Student: The target is the serine-protein kinase RsbW from Actinomycetota: MATGEVRLEVPAAPEFLRISRIMAAGVASRVGFTLDEVEDLRIAIDEVCFSLVGARGRTGTISLRYLLEDHQLSVEGTGRFSDGLGNEPVVSALSNQILAAVVDECELSAGAEGPQFRLVKRHRSA

The starting binder is a nanobody, numbered sequentially along its chain: QVQLVESGGGSVQAGGSLRLSCAASGYTDSINAIAWFRQAPGKGDERVAVIATLIGLTNYADSVKGRFTISQDNAKNTVYLQMNSLKPEDTALYYCASIINTGLGPMTYNWGQGTQVTVSS

Predicted starting complex, target first:
């Protein structure tokens, strides 16, 4: 079983955030996630990144950690923004519904450096 | 507080079908999703199906895709798991759980008691 950590830092703009889900697909495939499980993870990353940066992005970066473990992948993200717009994620009721359906654990919070998220997707081998 | 009551478990031969029900009561307006889990002997818990209760989005474990279908009847506050083409490895205690995700903070789960499903060869 592969274990480890991959880190990524990208500008907090929509055109660069798609790299975060490309990385998720690559990492998840290495640990044996199916195409549907990878798509679920990409959907979740889109939802939590949107909650941190909104539709237009923010001035700053998002730092991500992809944590590979037996039968699961965790993704943690932190925004570091210099636009003065605050550190609380903006979460919609729709995003809450989607996240509950596509991942096993999700947490969004305001941190000292900026808004944060943590996701867990579990892969079951039968 | 949400209370969940499962029903519909039982014994069936391989290839057969069962339909489980998860009836929710209490403060159900806060529920974001209802999920079915199972625990087979000697294995950990597996989330086999989930439905987002307002938008109808569903998700399945690969082990049950094409065989199990989750659905809901909002008038009855009830979620169903239709299990077709059952195999002996589907033998497990099946639980439903309500999932509350209010934004900030972690998702939380509230569990039912479970209903036994036994599939004989």
């Amino acid at each position: 079983m592969a274990t480890g950590e991959v880190r990524l830092e990208v500008p907090a703009a929509p055109e660069f955030l798609r790299i975060s889900r490309i990385m998720a697909a690559g990492v998840a495939s290495r640990v044996g996630f199916t195409l549907d499980e990878v798509e679920d993870l990409r959907i979740a990353i889109d939802e939590v990144c949107f909650s941190l940066v909104g539709a237009r992005g923010r001035t700053g970066t998002i730092s991500l950690r992809y944590l590979l473990e037996d039968h699961q992948l965790s993704v943690e993200g932190t925004g570091r923004f210099s636009d003065g717009l605050g550190n609380e994620p903006v979460v919609s009721a729709l995003s809450n519904q989607i996240l509950a359906a596509v991942v096993d654990e999700c947490e969004l919070s305001a941190g000292a450096e900026g808004p944060q998220f943590r996701l867990v997707k579990r892969h079951r081998s039968a | 507080q949400v209370q969940l009551v499962e029903s519909g478990g039982g014994s069936v031969q391989a290839g057969g079908s069962l339909r489980l029900s998860c009836a929710a009561s209490g403060y159900t307006d806060s529920i974001n999703a209802i999920a079915w889990f199972r625990q087979a002997p000697g294995k950990g818990d597996e989330r086999v199906a989930v439905i987002a209760t307002l938008i109808g989005l569903t998700n399945y474990a690969d082990s049950v895709k094409g065989r199990f279908t989750i659905s809901q009847d909002n008038a009855k506050n009830t979620v169903y798991l239709q299990m077709n083409s059952l195999k002996p490895e589907d033998t497990a205690l099946y639980y439903c759980a309500s999932i509350i995700n209010t934004g900030l903070g972690p998702m939380t789960y509230n569990w039912g008691q479970g209903t036994q499903v036994t599939v004989s060869s």

How does it sit?

Tutor: All the structures and binding effects here are computed, not measured. The nanobody's CDR1 and CDR2 meet the target helix carrying Q97 and A101, while CDR3 runs along the target strand from D104 to L108. Binder framework residues R47 and K65 form salt bridges with target D104 and D36, respectively. Each round is compared with the parent sequence, the best design so far.

Student: Binder T53, in CDR2, makes a backbone hydrogen bond to target Q97. What does T53R do?

Tutor: The modelled interaction gets weaker. Arginine keeps that bond and binder L104 gains contact with target S109, but binder I55 loses its backbone bond to Q97. The longer side chain may unsettle the loop.

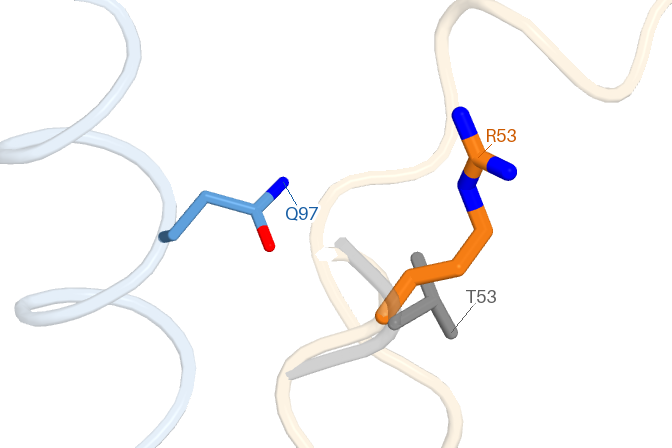
T53R beside target Q97, with the old side chain gray, the new one orange and target residues blue. Throughout, dashed lines are the polar contacts of just the one model drawn; the discussion ignores those that don't recur across predictions.

Student: Also in CDR2, V50 rests against target A101. How does V50Y fare?

Tutor: It is predicted to be very damaging, and no reliable pose emerges. An aromatic ring probably cannot fit where valine meets the helix.

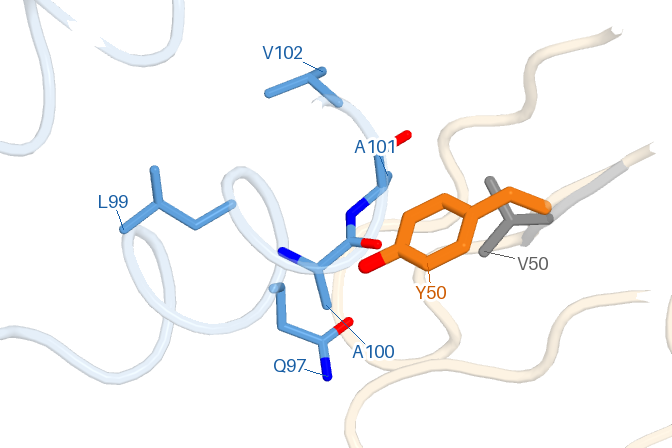
V50Y laid onto the earlier pose, with target Q97 and L99 to V102.

Student: In CDR3, P106 lies against target E107. What about P106I?

Tutor: It is far inferior by the score, with no dependable placement of the binder. Proline's ring may hold the backbone in the shape needed to follow the target strand.

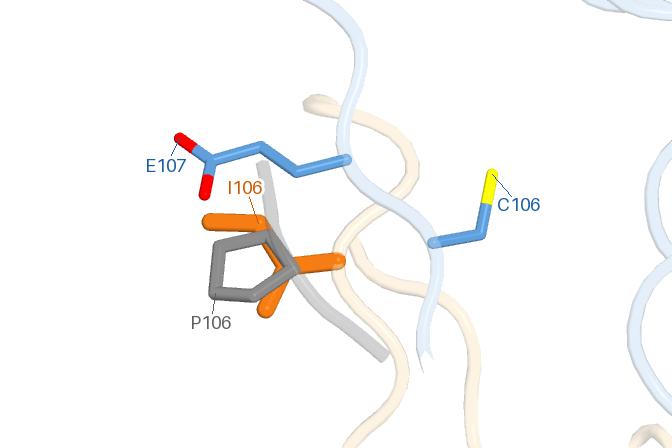
P106I with target C106 and E107.

Student: The backbone of N32, in CDR1, bonds to target Q97. And N32R?

Tutor: That is predicted to diminish binding sharply, leaving the pose uncertain. A long, positive side chain may be hard to accommodate against this helix.

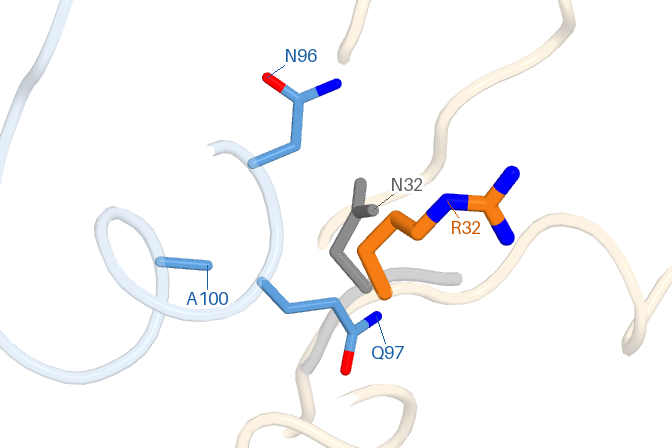
N32R laid onto the earlier pose, with target N96, Q97 and A100.

Student: Binder L104 in CDR3 packs against target E88, P89 and L108. What happens with L104P?

Tutor: It is predicted to be tolerated, with no real gain, so the parent sequence stays. Proline only grazes target E88 and L108, suggesting that leucine's packing contributes little.

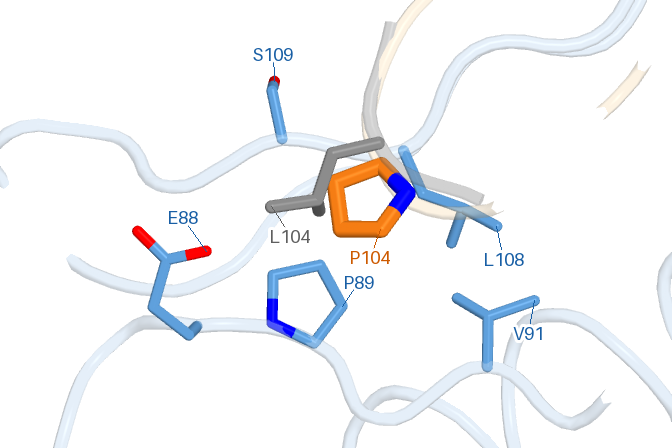
L104P with target E88, P89, V91, L108 and S109.

Student: Back at binder P106, which touches target E107, how does P106F do?

Tutor: The modelled interaction gets much weaker, without a trustworthy pose. Two different hydrophobic replacements now give the same result, which points to proline's backbone constraint or compact shape.

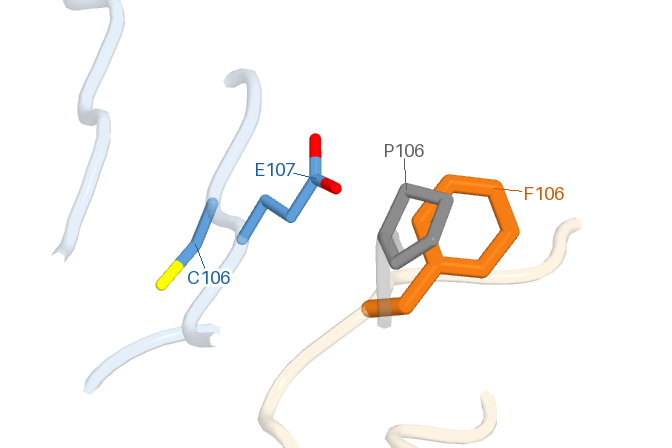
P106F with target C106 and E107.

Student: M107 in CDR3 packs against target A100, E105 and C106, and pairs backbone to backbone with C106. What of M107Q?

Tutor: A large loss of binding is predicted, and the complex has no convincing arrangement. Glutamine is similar in length but polar, so this spot between helix and strand probably wants a nonpolar side chain.

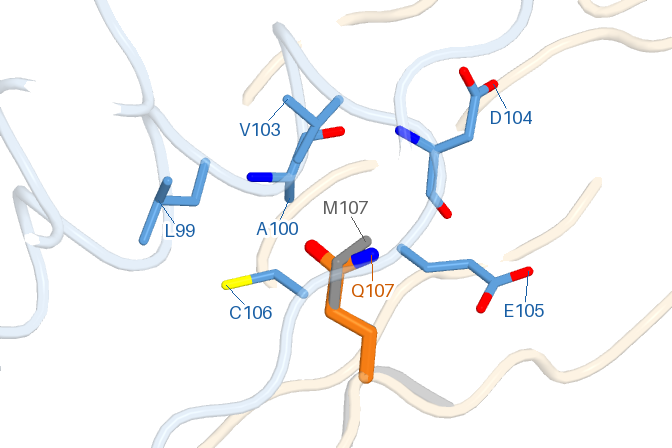
M107Q with target L99, A100 and V103 to C106.

Student: Binder N32 has that backbone bond to target Q97. What does N32D bring?

Tutor: It is superior by the score and joins the parent sequence. Aspartate keeps the backbone bond and adds another hydrogen bond to Q97, whose amide can donate to a carboxylate. That may explain the gain.

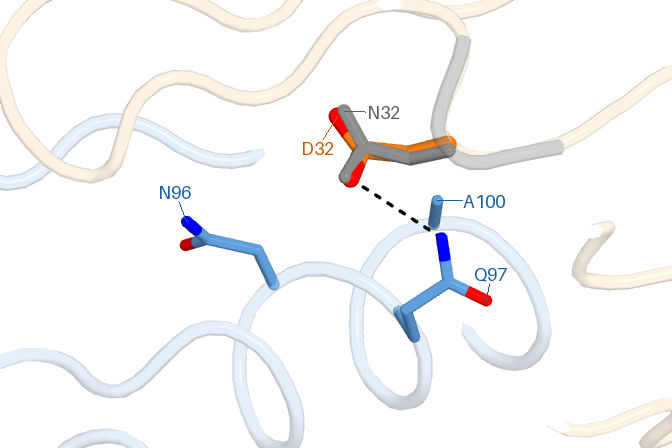
N32D with target N96, Q97 and A100.

Student: L54 in CDR2 both packs against target Q97 and bonds to it through the backbone. How about L54M?

Tutor: The substitution is predicted to diminish binding. Methionine retains both interactions, so the contacts do not explain the loss.

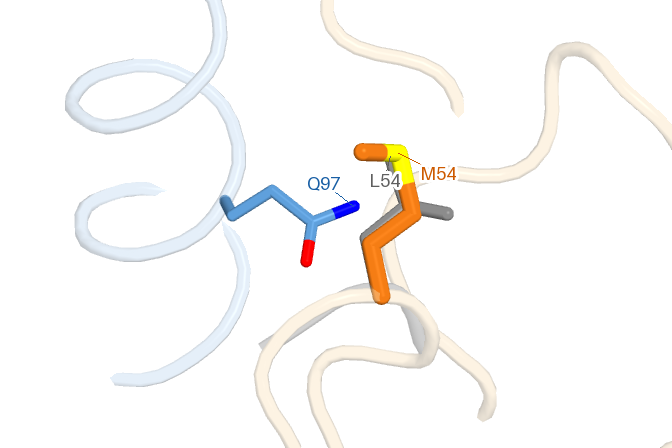
L54M with target Q97.

Student: And L54S, at that same leucine against target Q97?

Tutor: This one is far inferior by the score. Serine keeps the backbone bond and trades packing for another hydrogen bond to Q97. Binder R47 also loses its bond to target A101, and binder D62 lets go of target T34. Taken with methionine, this suggests that leucine's branched, nonpolar shape matters.

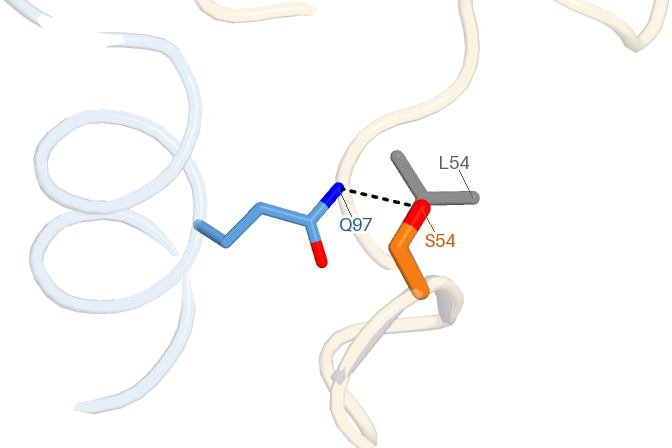
L54S with target Q97.

Student: Y109 in CDR3 hydrogen-bonds to the backbone of target D104. What follows from Y109N?

Tutor: The modelled interaction gets much weaker. Asparagine finds no stable contact, the binder shifts, and its D32 loses the added bond to target Q97. Asparagine is probably too short to replace tyrosine's reach.

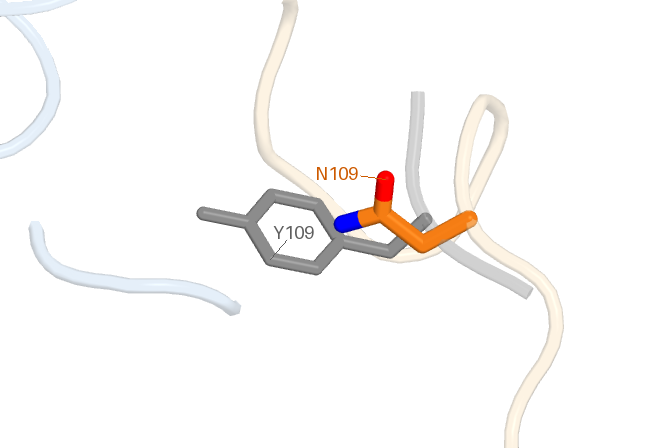
Y109N, with the old binder laid onto the new pose and no target residue close enough to draw.

Student: N59 in CDR2 hydrogen-bonds to target D40. What does N59R change?

Tutor: It is predicted to boost binding and is carried forward with N32D. Arginine lies against D40 and forms a salt bridge with it. That charge pairing apparently outweighs the loss of bonds from binder R47 to the target backbone at A100 and V103, and from binder D62 to target T34.

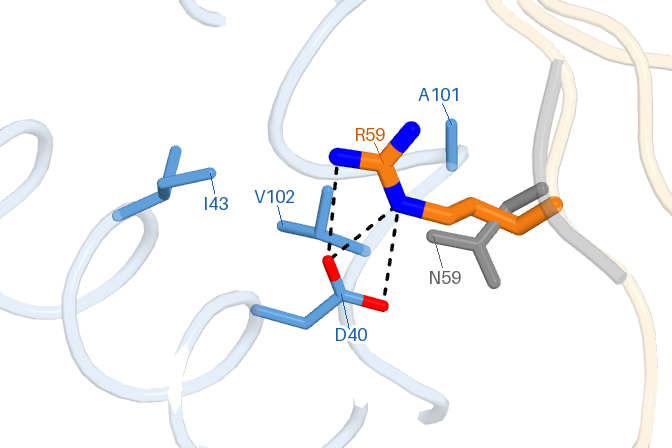
N59R with target D40, I43, A101 and V102.

Student: Binder D32 has two hydrogen bonds to target Q97. What if the next round reverts it, with D32N?

Tutor: The modelled interaction is about unchanged, and the parent sequence keeps aspartate. Asparagine retains only the backbone bond, while binder M107 gains contact with target L99. With R59 present, aspartate's earlier advantage is no longer evident.

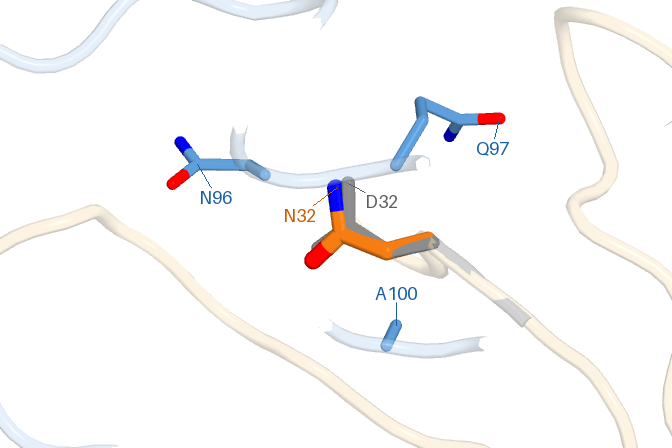
D32N with target N96, Q97 and A100.

Student: G103 in CDR3 makes a backbone bond to target N96. How does G103F compare?

Tutor: It is predicted to be damaging. The ring packs against target E88, P89 and V91, but the N96 bond goes, and binder L104 loses touch with P89. The new packing seems not to repay what it displaces.

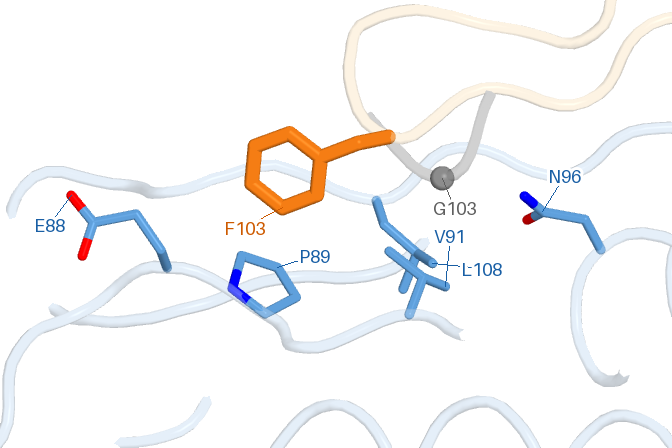
G103F with target E88, P89, V91, N96 and L108.

Student: Its neighbor, binder T102, only brushes target N96. What about T102G?

Tutor: The substitution is predicted to be advantageous and enters the parent sequence. Glycine likewise just skims N96, and binder M107 loses contact with target A100, so the contacts offer no explanation. Perhaps glycine lets the loop bend more comfortably.

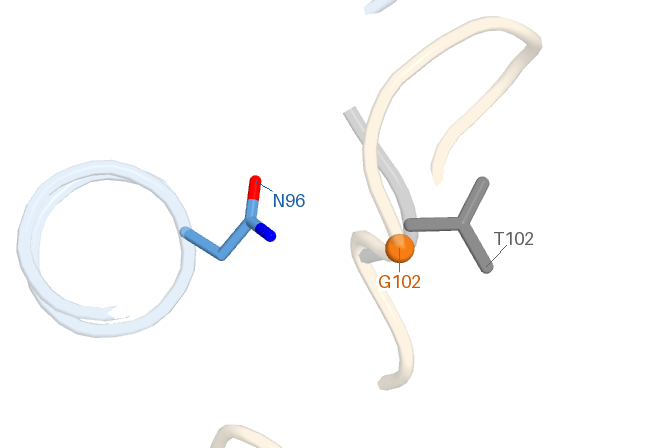
T102G with target N96.

Student: Binder D32 now packs against target N96 and keeps its backbone bond to Q97. What does D32R do?

Tutor: It is predicted to diminish binding greatly, and no reliable pose remains. This echoes N32R: short polar residues seem to fit here, whereas arginine probably brings too much length or an unsuitable charge.

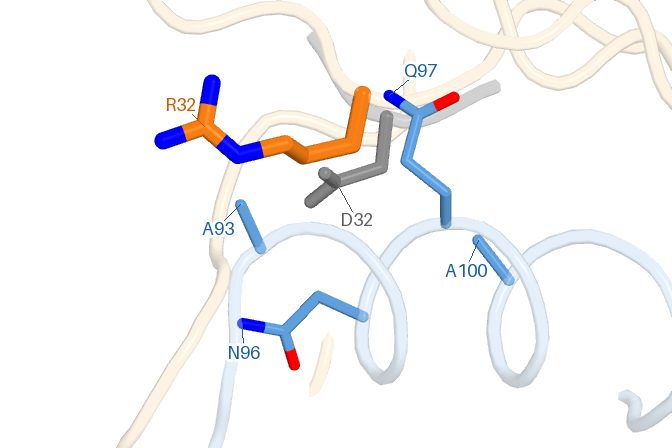
D32R with target A93, N96, Q97 and A100.

Student: In this parent sequence, G103 lies only lightly against target V91, N96 and L108. And G103R?

Tutor: It is about level by the score and is not adopted. Arginine grazes target V91 and L108, while binder N101 loses its backbone bond to target N96 and binder L104 comes off target L108. Bulk alone may therefore not explain the phenylalanine result, though the two have different parent sequences.

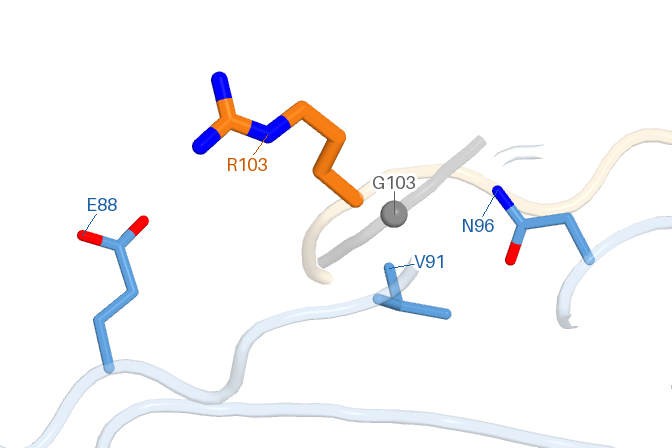
G103R with target E88, V91 and N96.

Student: Which design comes out best overall?

Tutor: The one carrying N32D/N59R/T102G, which is far superior to the start by the score and has a confidently predicted interface: QVQLVESGGGSVQAGGSLRLSCAASGYTDSIDAIAWFRQAPGKGDERVAVIATLIGLTRYADSVKGRFTISQDNAKNTVYLQMNSLKPEDTALYYCASIINGGLGPMTYNWGQGTQVTVSS

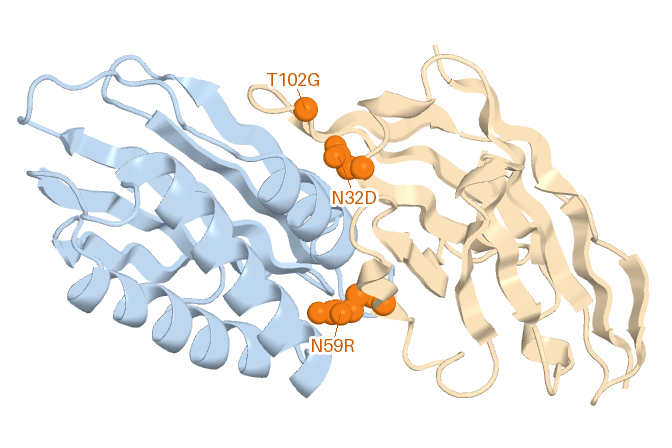
The final complex, with the target pale blue, the binder pale orange and side chains that differ from the start as orange spheres.

Student: So what does this target want from a binder?

Tutor: The predictions favor a close fit to its helix around Q97 and A101. On the binder, that means a short aspartate or asparagine at 32, valine at 50, threonine at 53 and leucine at 54, with backbone bonds converging on target Q97. They also favor arginine at binder position 59, pairing with target D40.

Along the target strand, they favor a CDR3 with proline at 106, nonpolar methionine at 107 and tyrosine at 109 reaching the backbone of target D104. Glycine is preferred at binder position 102, while 103 accepts arginine and 104 accepts proline without gain.

The changes to avoid in the binder, by these predictions, are arginine at 32 or 53, aromatic rings at 50, 103 or 106, isoleucine at 106, methionine or serine at 54, and polar amides at 107 or 109.